# An Antibody Fv Against a STAS-like Domain-Containing Protein: Mutations Across the Interface

The target is a STAS-like domain-containing protein from Weeksellaceae.

Target sequence: MIYNLMATLYIKDFSTTPGVRSRDEGPYSGEEFRNTILEPAIRESLKSGEKIKVVLDGTLGYATSFLEEVFGGIVRSFGYDNIKRLIEVVSIQRPYYIDDVNEYMNDAKNMGRAVR

Starting antibody Fv (heavy chain H:, light chain L:, each numbered sequentially): VH: EVQLQESGPSLVKPSQTLSLTCSVTGDSITSVIWSWIRKFPGNKLEYMGYIGKDGDTSYHPSLKSRISITRDTSKNQYYLQLNSVTTEDTATYYCASFVGDVWGAGTTVTVSS VL: DIVLTQSPATLSVTPGDSVSLSCRASQSVGKNLHWYQQKSHESPRLLIKYTSELESGIPSRFSGSGSGTDFTLSINSVETEDFGMYFCQQIFGLPSTFGGGTKLEIK

Co-folded model of the target and the binder:
């Protein structure tokens, strides 16, 4: 078994057609991916120090609200400093998603929102 | 079962360098983020910094000019070096995992002339 | 730095009492708040991780709750071995920080 399963996460393995922000709005939501897949991996990464590569390629694209829920959400949940050191985002097919994700992470850092 | 043991001098003179060793048994040093934490007289805990899987480090901003955390993977040990100590560095020093589930017994270091 | 304020500084109780210890953060830390026990001449012992998750081997009379900035450690029916210091820690921001502690002592 290759340990890299915890080191590389492909969103296409969750869904090739990811949904929108909330579980209430439909299937394969950003909330679902964040809570059930990404955040458990981050908790393990906080223990081991193994970085997580999150790959965006191989889907039909992303709603803005999906990407903000996922990447803004983990910054609100774990803090920008932890996420910056542990998470690498890869989008070769659509490089502009990297700019979007960085914007969502920076916005979440600056808002300082309370955890719901 | 993972165990941590601190070793090093119990007395260091002001302006000298404090050097401590943490010996890790029961797990590979590269499979966990390892930390140094100290407890001052008066029960104040300070997180000093950590060393991660790839040897990357993070230090408390107030210490960053004089702290170094390093490791030797062949010995399964990691180290604290604190330069230019003063009496305010008198504390019990602990090695621990970053998430806090494993701690060493601690070693008391007094900085005194 | 994120400041954690623990209250009260000291709790004097009789074995069998139930108690709650408070930890308040200067900004939200999500659920990234741990609780430790430290008895005299011992190293800290992790009790509760991530606000409410009981560490393996810790008695079920310990529980944690809260989120964001306001956190509570509860001990249901204090036993004599529970007396000592209790610290909270956040691992949300860098540097990680600890609260000033609550001393739980026999009345």
């Amino acid at each position: 078994m290759i340990y890299n399963l915890m080191a590389t996460l492909y969103i296409k393995d969750f869904s090739t057609t990811p949904g929108v922000r909330s579980r209430d709005e439909g299937p394969y939501s950003g909330e679902e991916f964040r809570n059930t897949i990404l955040e458990p991996a981050i908790r393990e990464s906080l223990k081991s120090g193994e970085k997580i590569k999150v790959v965006l390629d191989g889907t039909l694209g992303y709603a803005t609200s999906f990407l903000e829920e996922v990447f803004g959400g983990i910054v609100r949940s774990f803090g920008y400093d932890n996420i910056k050191r542990l998470i690498e985002v890869v989008s070769i097919q659509r490089p502009y998603y990297i700019d979007d994700v960085n914007e969502y992470m920076n916005d979440a850092k600056n808002m300082g929102r309370a955890v719901r | 079962e993972v165990q941590l043991q601190e070793s090093g001098p119990s007395l260091v003179k002001p302006s000298q360098t404090l050097s401590l060793t943490c010996s890790v048994t029961g797990d590979s040093i590269t499979s966990v983020i390892w930390s140094w934490i100290r407890k001052f007289p008066g029960n104040k805990l300070e997180y000093m910094g950590y060393i991660g899987k790839d040897g990357d480090t993070s230090y408390h901003p107030s210490l960053k000019s004089r702290i170094s955390i390093t490791r030797d993977t062949s010995k399964n040990q990691y180290y604290l070096q604190l330069n230019s100590v003063t009496t305010e560095d008198t504390a019990t020093y602990y090695c621990a995992s970053f998430v806090g589930d494993v701690w060493g017994a601690g070693t008391t270091v007094t900085v005194s002339s | 730095d994120i400041v954690l304020t623990q209250s009260p500084a000291t709790l004097s109780v009789t074995p069998g009492d139930s108690v709650s210890l408070s930890c308040r953060a200067s900004q939200s830390v999500g659920k990234n708040l741990h609780w430790y026990q430290q008895k005299s001449h011992e190293s800290p012992r992790l009790l509760i991780k991530y606000t409410s998750e009981l560490e393996s081997g810790i008695p079920s009379r310990f529980s944690g709750s809260g989120s964001g900035t306001d956190f509570t450690l509860s001990i249901n029916s204090v036993e004599t071995e529970d007396f000592g210091m209790y610290f909270c820690q956040q691992i949300f921001g860098l540097p990680s920080t600890f609260g000033g502690g609550t001393k739980l002592e026999i009345k």

All structures and effects described here are computed by a structure prediction model, and no experiment has confirmed them.

## Light-chain loops L2 and L3

The starting design serves as the first incumbent. Mutation L:Y50K changes a tyrosine in L2 that lies against target Arg43. Variant L:Y50K, scored against the target: a large predicted loss in affinity. The model no longer places the complex with confidence, and the incumbent stays. Lysine probably suits this spot poorly because it brings a second positive charge up to Arg43.

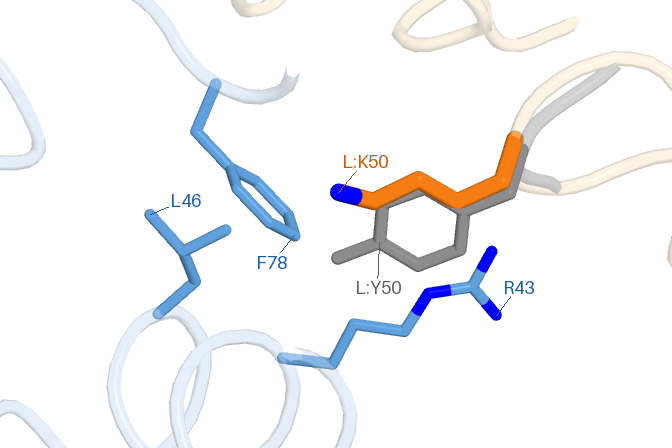
Close-up of L:Y50K laid onto the earlier design's pose, with the old side chain in gray, the new one in orange and target residues Arg43, Leu46 and Phe78 in blue. Dashes in these pictures mark polar contacts in a single prediction; a bond that most other predictions lack is treated as absent in the text.

The next design carries L:L94Y, in L3, where the leucine rests against target Asp81. The L:L94Y change is predicted to hurt binding, by a plain margin, so the incumbent is kept. L:Tyr94 still rests against Asp81, and the contacts do not explain the loss.

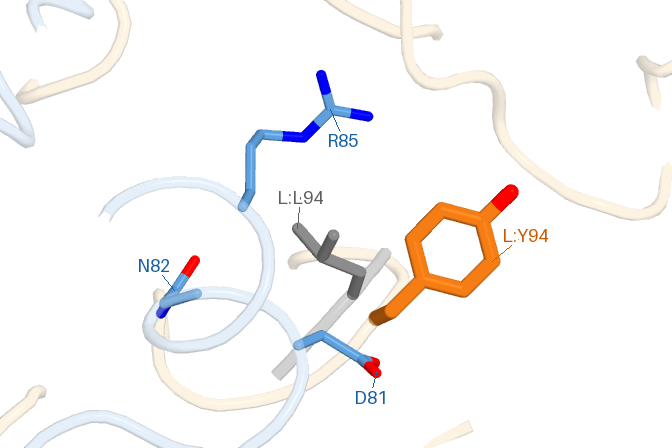
Close-up of L:L94Y with target residues Asp81, Asn82 and Arg85.

## Heavy-chain loops H1, H2 and H3

Design H:Y50W/H:F98L alters two aromatic residues. In H2, H:Tyr50 hydrogen-bonds to target Arg85 and lies against it; in H3, H:Phe98 makes only slight contact with Leu46 and Arg85. Swapping in H:Y50W/H:F98L is expected to leave a much weaker binder of the target, and the incumbent stands. No reliable placement emerges. One plausible factor is that tryptophan lacks the tyrosine hydroxyl, but the two mutations cannot be separated.

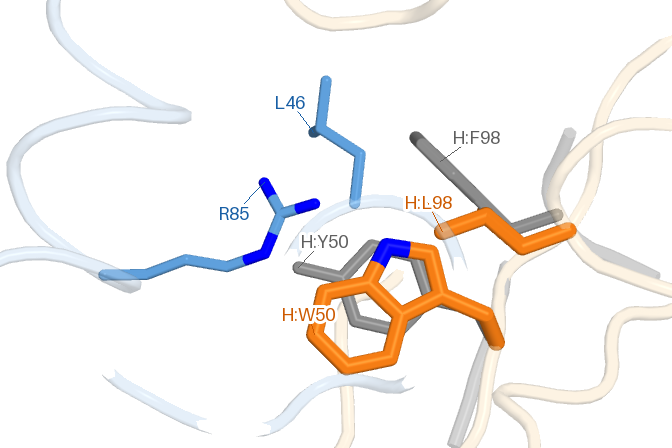
Close-up of H:Y50W/H:F98L laid onto the earlier design's pose, with target residues Leu46 and Arg85.

Design H:S31H/H:V99E pairs an H1 residue that lightly touches target Lys47 and Ser48 with an H3 valine that sits against Leu46 and Lys47. If H:S31H/H:V99E goes ahead, the incumbent is predicted to be by far the better binder, and it remains in place. The modelled interface becomes uncertain. Glutamate could in principle attract Lys47, but its charge may be poorly suited to a site shared with greasy Leu46. H:S31H may also contribute.

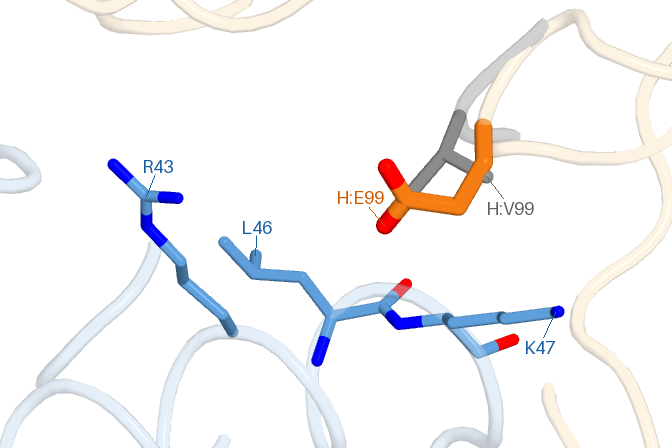
Close-up of H:V99E laid onto the earlier design's pose, with target residues Arg43, Leu46 and Lys47.

## Loop L3 and its neighbors

Design L:Y50T/L:F92P returns to the L2 tyrosine against Arg43 and adds an L3 phenylalanine. L:Phe92 covers target Ser77, Phe78 and Gly79, and its backbone hydrogen-bonds to Asn82. Variant L:Y50T/L:F92P, scored against the target: a large predicted loss in affinity. The incumbent is unchanged, and the variant has no dependable pose. Both mutations remove an aromatic ring, a likely cost, though their shares are unknown.

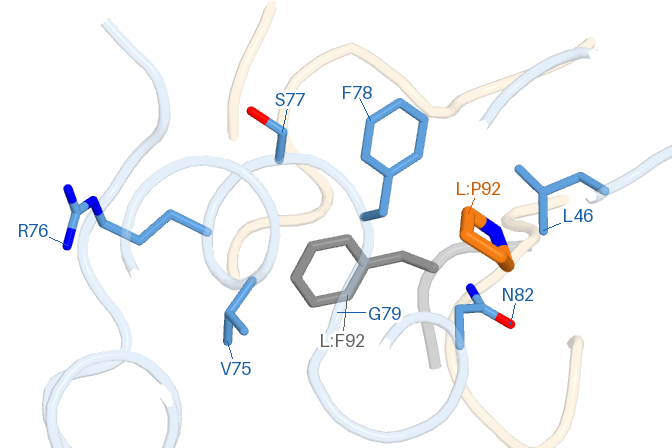
Close-up of L:F92P laid onto the earlier design's pose, with target residues Leu46, Val75, Arg76, Ser77, Phe78, Gly79 and Asn82.

Design H:V99I/L:F92V enlarges the H3 valine beside Leu46 and Lys47 and shortens the same L3 phenylalanine. The H:V99I/L:F92V change is predicted to hurt binding badly, and the incumbent holds. Again the model settles on no trustworthy arrangement. Valine is smaller than phenylalanine and has no ring to cover Ser77 to Gly79, which may matter, but H:V99I could share the blame.

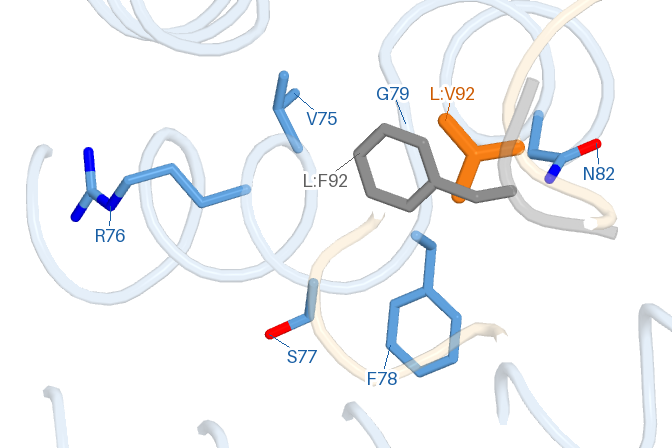
Close-up of L:F92V with target residues Val75, Arg76, Ser77, Phe78, Gly79 and Asn82.

Design H:V32R/L:L94D changes an H1 valine that grazes target Lys47 and Ser48, together with the L3 leucine against Asp81. Swapping in H:V32R/L:L94D is predicted to leave a stronger binder of the target, and this design becomes the incumbent. The backbone of L:Asp94 now hydrogen-bonds to Asp81, while its side chain sits near that residue's like charge. H:Arg32 likewise lies near positively charged Lys47, and the L:Asn32 hydrogen bond to the Ser77 backbone disappears. With such mixed contacts, the source of the gain is unclear.

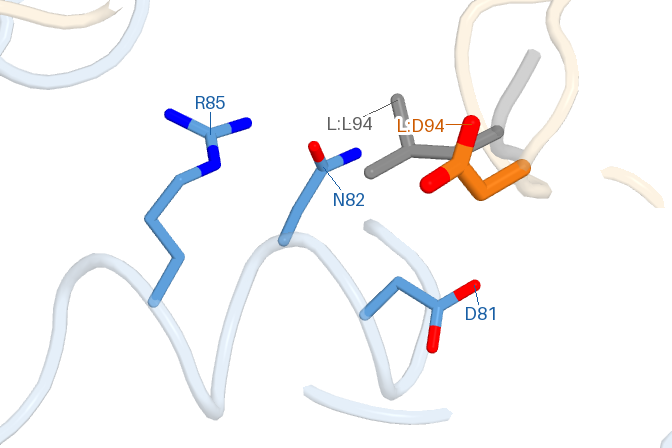
Close-up of L:L94D with target residues Asp81, Asn82 and Arg85.

## Loops H1 and H2

Design H:I29V/H:K53N builds on that incumbent. H:Ile29, in H1, has no lasting contact with the target, whereas H:Lys53, in H2, lies against Asn4, Gly49 and Glu50. If H:I29V/H:K53N goes ahead, the incumbent is predicted to be outperformed, so both mutations are carried forward. H:Val29 still makes no lasting contact. The H:Asn53 side chain hydrogen-bonds to the backbone of Ser48 and Gly49, and L:Asn32 regains its bond to the Ser77 backbone. A short polar side chain plausibly suits this backbone-rich spot, though H:I29V is not ruled out as a contributor.

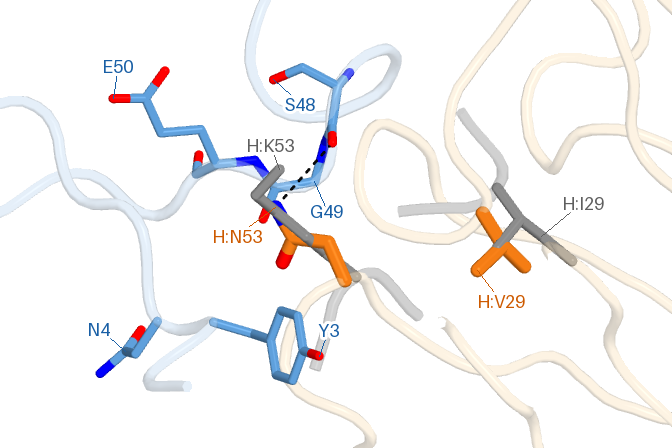
Close-up of H:I29V/H:K53N with target residues Tyr3, Asn4, Ser48, Gly49 and Glu50.

Design H:I33R/L:D94L replaces an H1 isoleucine that sits against target Gly49 and returns L:94 to leucine, giving up the backbone hydrogen bond to Asp81. Variant H:I33R/L:D94L, scored against the target: a large predicted loss in affinity. The incumbent stays, as the variant cannot be placed with confidence. A long, charged arginine may fit poorly where a greasy residue meets glycine, but the reversal at L:94 is tested at the same time.

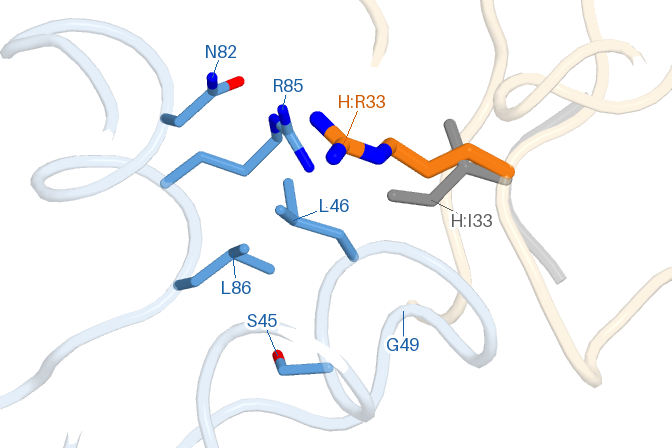
Close-up of H:I33R laid onto the earlier design's pose, with target residues Ser45, Leu46, Gly49, Asn82, Arg85 and Leu86.

Design H:Y50V/H:D56L affects two H2 residues: H:Tyr50, bonded to target Arg85, and H:Asp56, in a salt bridge with Lys51. The H:Y50V/H:D56L change is predicted to hurt binding severely, and the incumbent is retained. The predicted complex loses its definition. Neither valine nor leucine can supply the polar or charged group it replaces, a likely reason that leaves the individual effects unresolved.

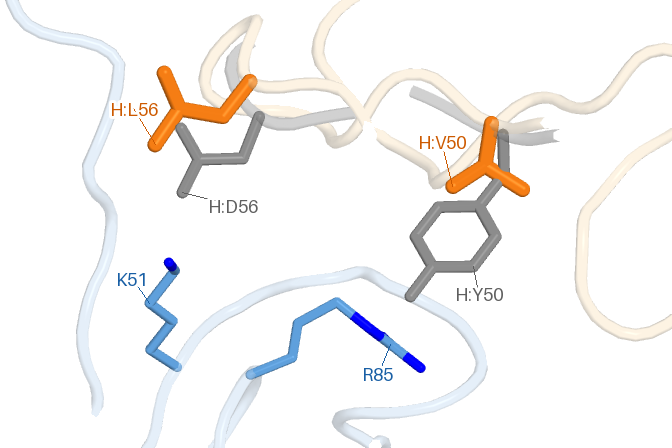
Close-up of H:Y50V/H:D56L laid onto the earlier design's pose, with target residues Lys51 and Arg85.

## Loop H3 and the light chain

Design H:D101N/L:Y50W neutralizes an H3 aspartate that lightly touches target Lys47 and enlarges the L2 tyrosine, now resting on both Arg43 and Leu46. Swapping in H:D101N/L:Y50W is expected to leave a far weaker binder of the target, so the incumbent survives. No firm pose is found. Asparagine lacks the negative charge that could attract Lys47, a possible factor, but the tryptophan may be equally responsible.

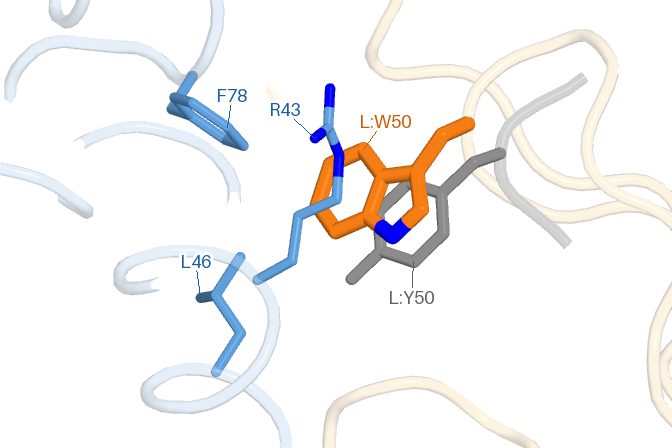
Close-up of L:Y50W with target residues Arg43, Leu46 and Phe78.

Design H:F98K/L:N32Q changes the H3 phenylalanine, in slight contact with target Leu46, Asn82 and Arg85, and the L1 asparagine whose side chain bonds to the Ser77 backbone. If H:F98K/L:N32Q goes ahead, the incumbent is predicted to be much the better binder, and it is kept. L:Gln32 preserves the hydrogen bond and adds contact with Ser77 and Phe78, while H:Lys98 only brushes Asn82. H:Ile33 gains a backbone-to-backbone bond with Lys47, but H:Asn53 loses its bond to Gly49. Loss of the ring at H:98 is one plausible cost.

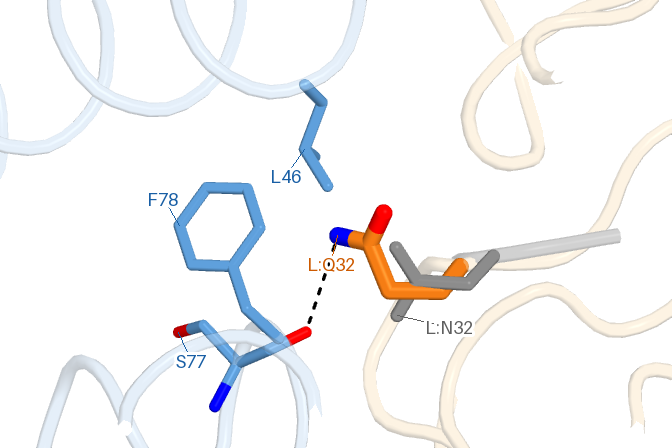
Close-up of L:N32Q with target residues Leu46, Ser77 and Phe78.

Design L:G93S alters an L3 glycine that grazes target Asp81. Variant L:G93S, scored against the target: a predicted gain in affinity. It becomes the incumbent. L:Ser93 touches Asp81 as lightly as glycine did, while a salt bridge between H:Asp101 and Lys47 appears on the other chain. As the only mutation, L:G93S earns the credit, but its local contacts do not show how it helps.

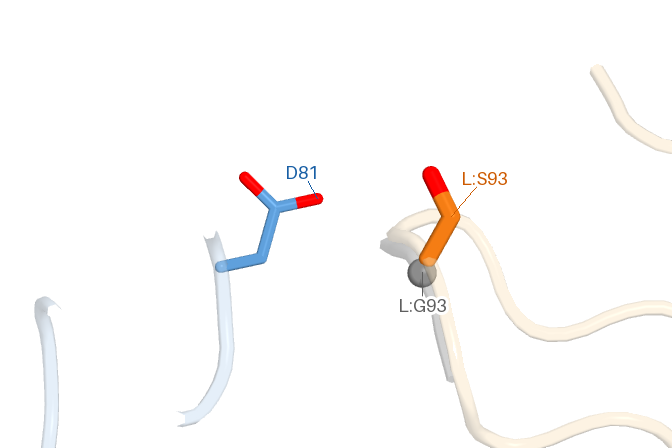
Close-up of L:G93S with target residue Asp81.

## Loops H1 and L2, then H3 and L1

Design H:I33L/L:E53Q swaps the H1 isoleucine against target Gly49 for its isomer and neutralizes an L2 glutamate in a salt bridge with Arg43. The H:I33L/L:E53Q change is predicted to hurt binding by a large margin, leaving the incumbent in place. H:Leu33 still meets Gly49, but L:Gln53 finds no lasting partner. The pose shifts, costing the H:Asp101 salt bridge and the L:Tyr50 contact with Arg43. Neutral glutamine cannot replace the salt bridge, a likely part of the loss.

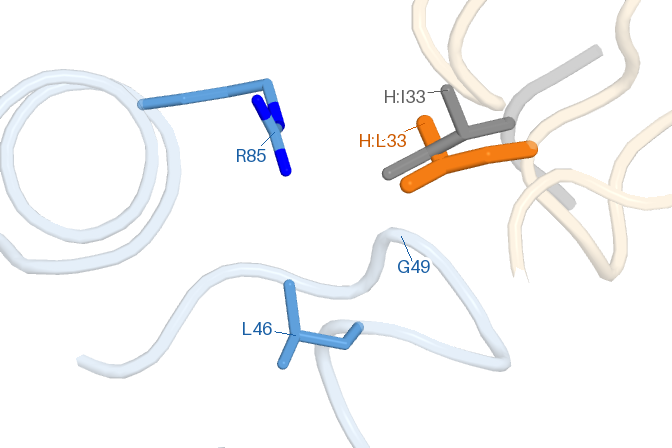
Close-up of H:I33L with target residues Leu46, Gly49 and Arg85.

Design H:F98S/L:S28T changes the H3 phenylalanine near target Leu46, Asn82 and Arg85 and an L1 serine that skims Arg116. Swapping in H:F98S/L:S28T is predicted to leave a weaker binder of the target, a plain loss, and the incumbent stays. L:Thr28 now rests on Gly112, but H:Ser98 merely brushes Leu46. H:Val99 loses its contact with Leu46, and H:Asp101 its salt bridge with Lys47. Small, polar serine may leave H3 less well anchored, though L:S28T may contribute.

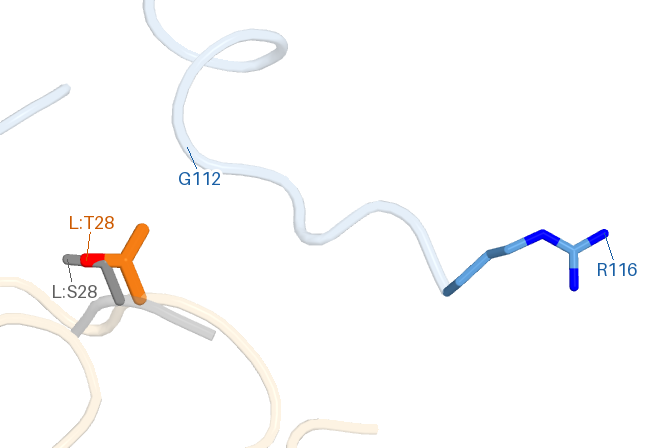
Close-up of L:S28T with target residues Gly112 and Arg116.

## The overall best design

The best design carries H:I29V, H:V32R, H:K53N, L:G93S and L:L94D, and is predicted to bind far more strongly than the starting design.

Final antibody Fv, heavy and light chains: VH: EVQLQESGPSLVKPSQTLSLTCSVTGDSVTSRIWSWIRKFPGNKLEYMGYIGNDGDTSYHPSLKSRISITRDTSKNQYYLQLNSVTTEDTATYYCASFVGDVWGAGTTVTVSS VL: DIVLTQSPATLSVTPGDSVSLSCRASQSVGKNLHWYQQKSHESPRLLIKYTSELESGIPSRFSGSGSGTDFTLSINSVETEDFGMYFCQQIFSDPSTFGGGTKLEIK

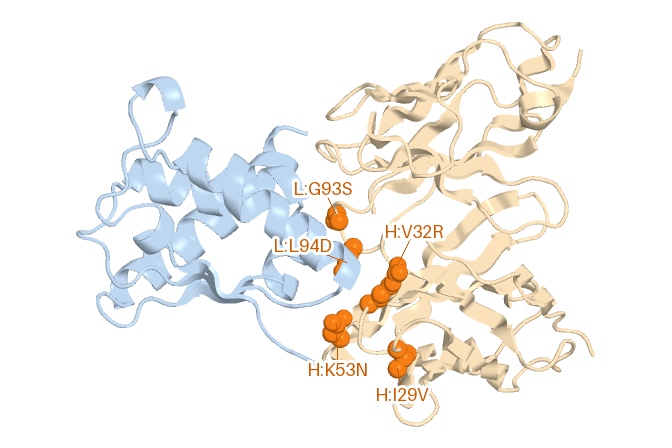
The whole final complex, with the target in pale blue, the binder in pale orange and the side chains that differ from the start as orange spheres.

## What this target wants from a binder

The predictions favor acidic side chains facing the target's basic residues: H:Asp101 at Lys47, H:Asp54 at Lys51 and L:Glu53 at Arg43. Neutralizing H:101 or L:53 accompanies large losses, though always alongside another mutation. Placement matters too, since glutamate at H:99 does not help in its one paired test.

Aromatic residues are favored at H:50, beside Arg85; at L:50, beside Arg43; and at L:92, over Phe78 and Gly79. Lysine at L:50 is the clearest thing to avoid, because it fails alone. An aromatic ring is not sufficient, however: tryptophan at H:50 or L:50 also appears in losing pairs. Phenylalanine is the safest choice at H:98, where leucine, lysine and serine all occur in losing pairs.

Compact greasy residues suit H:33, against Gly49, and H:99, against Leu46 and Lys47. Even isoleucine at H:99 and leucine at H:33 sit in losing pairs, so these positions appear to tolerate little change. At H:53, asparagine is favored for its bond to the target backbone, with some doubt because it arrived with H:I29V.

Near Asp81, serine at L:93 has the firmest support, having been tested alone. Aspartate at L:94 arrived with H:Arg32, and each sits close to a like charge, so neither is a general rule; tyrosine in place of the original leucine at L:94 is predicted to hurt by itself.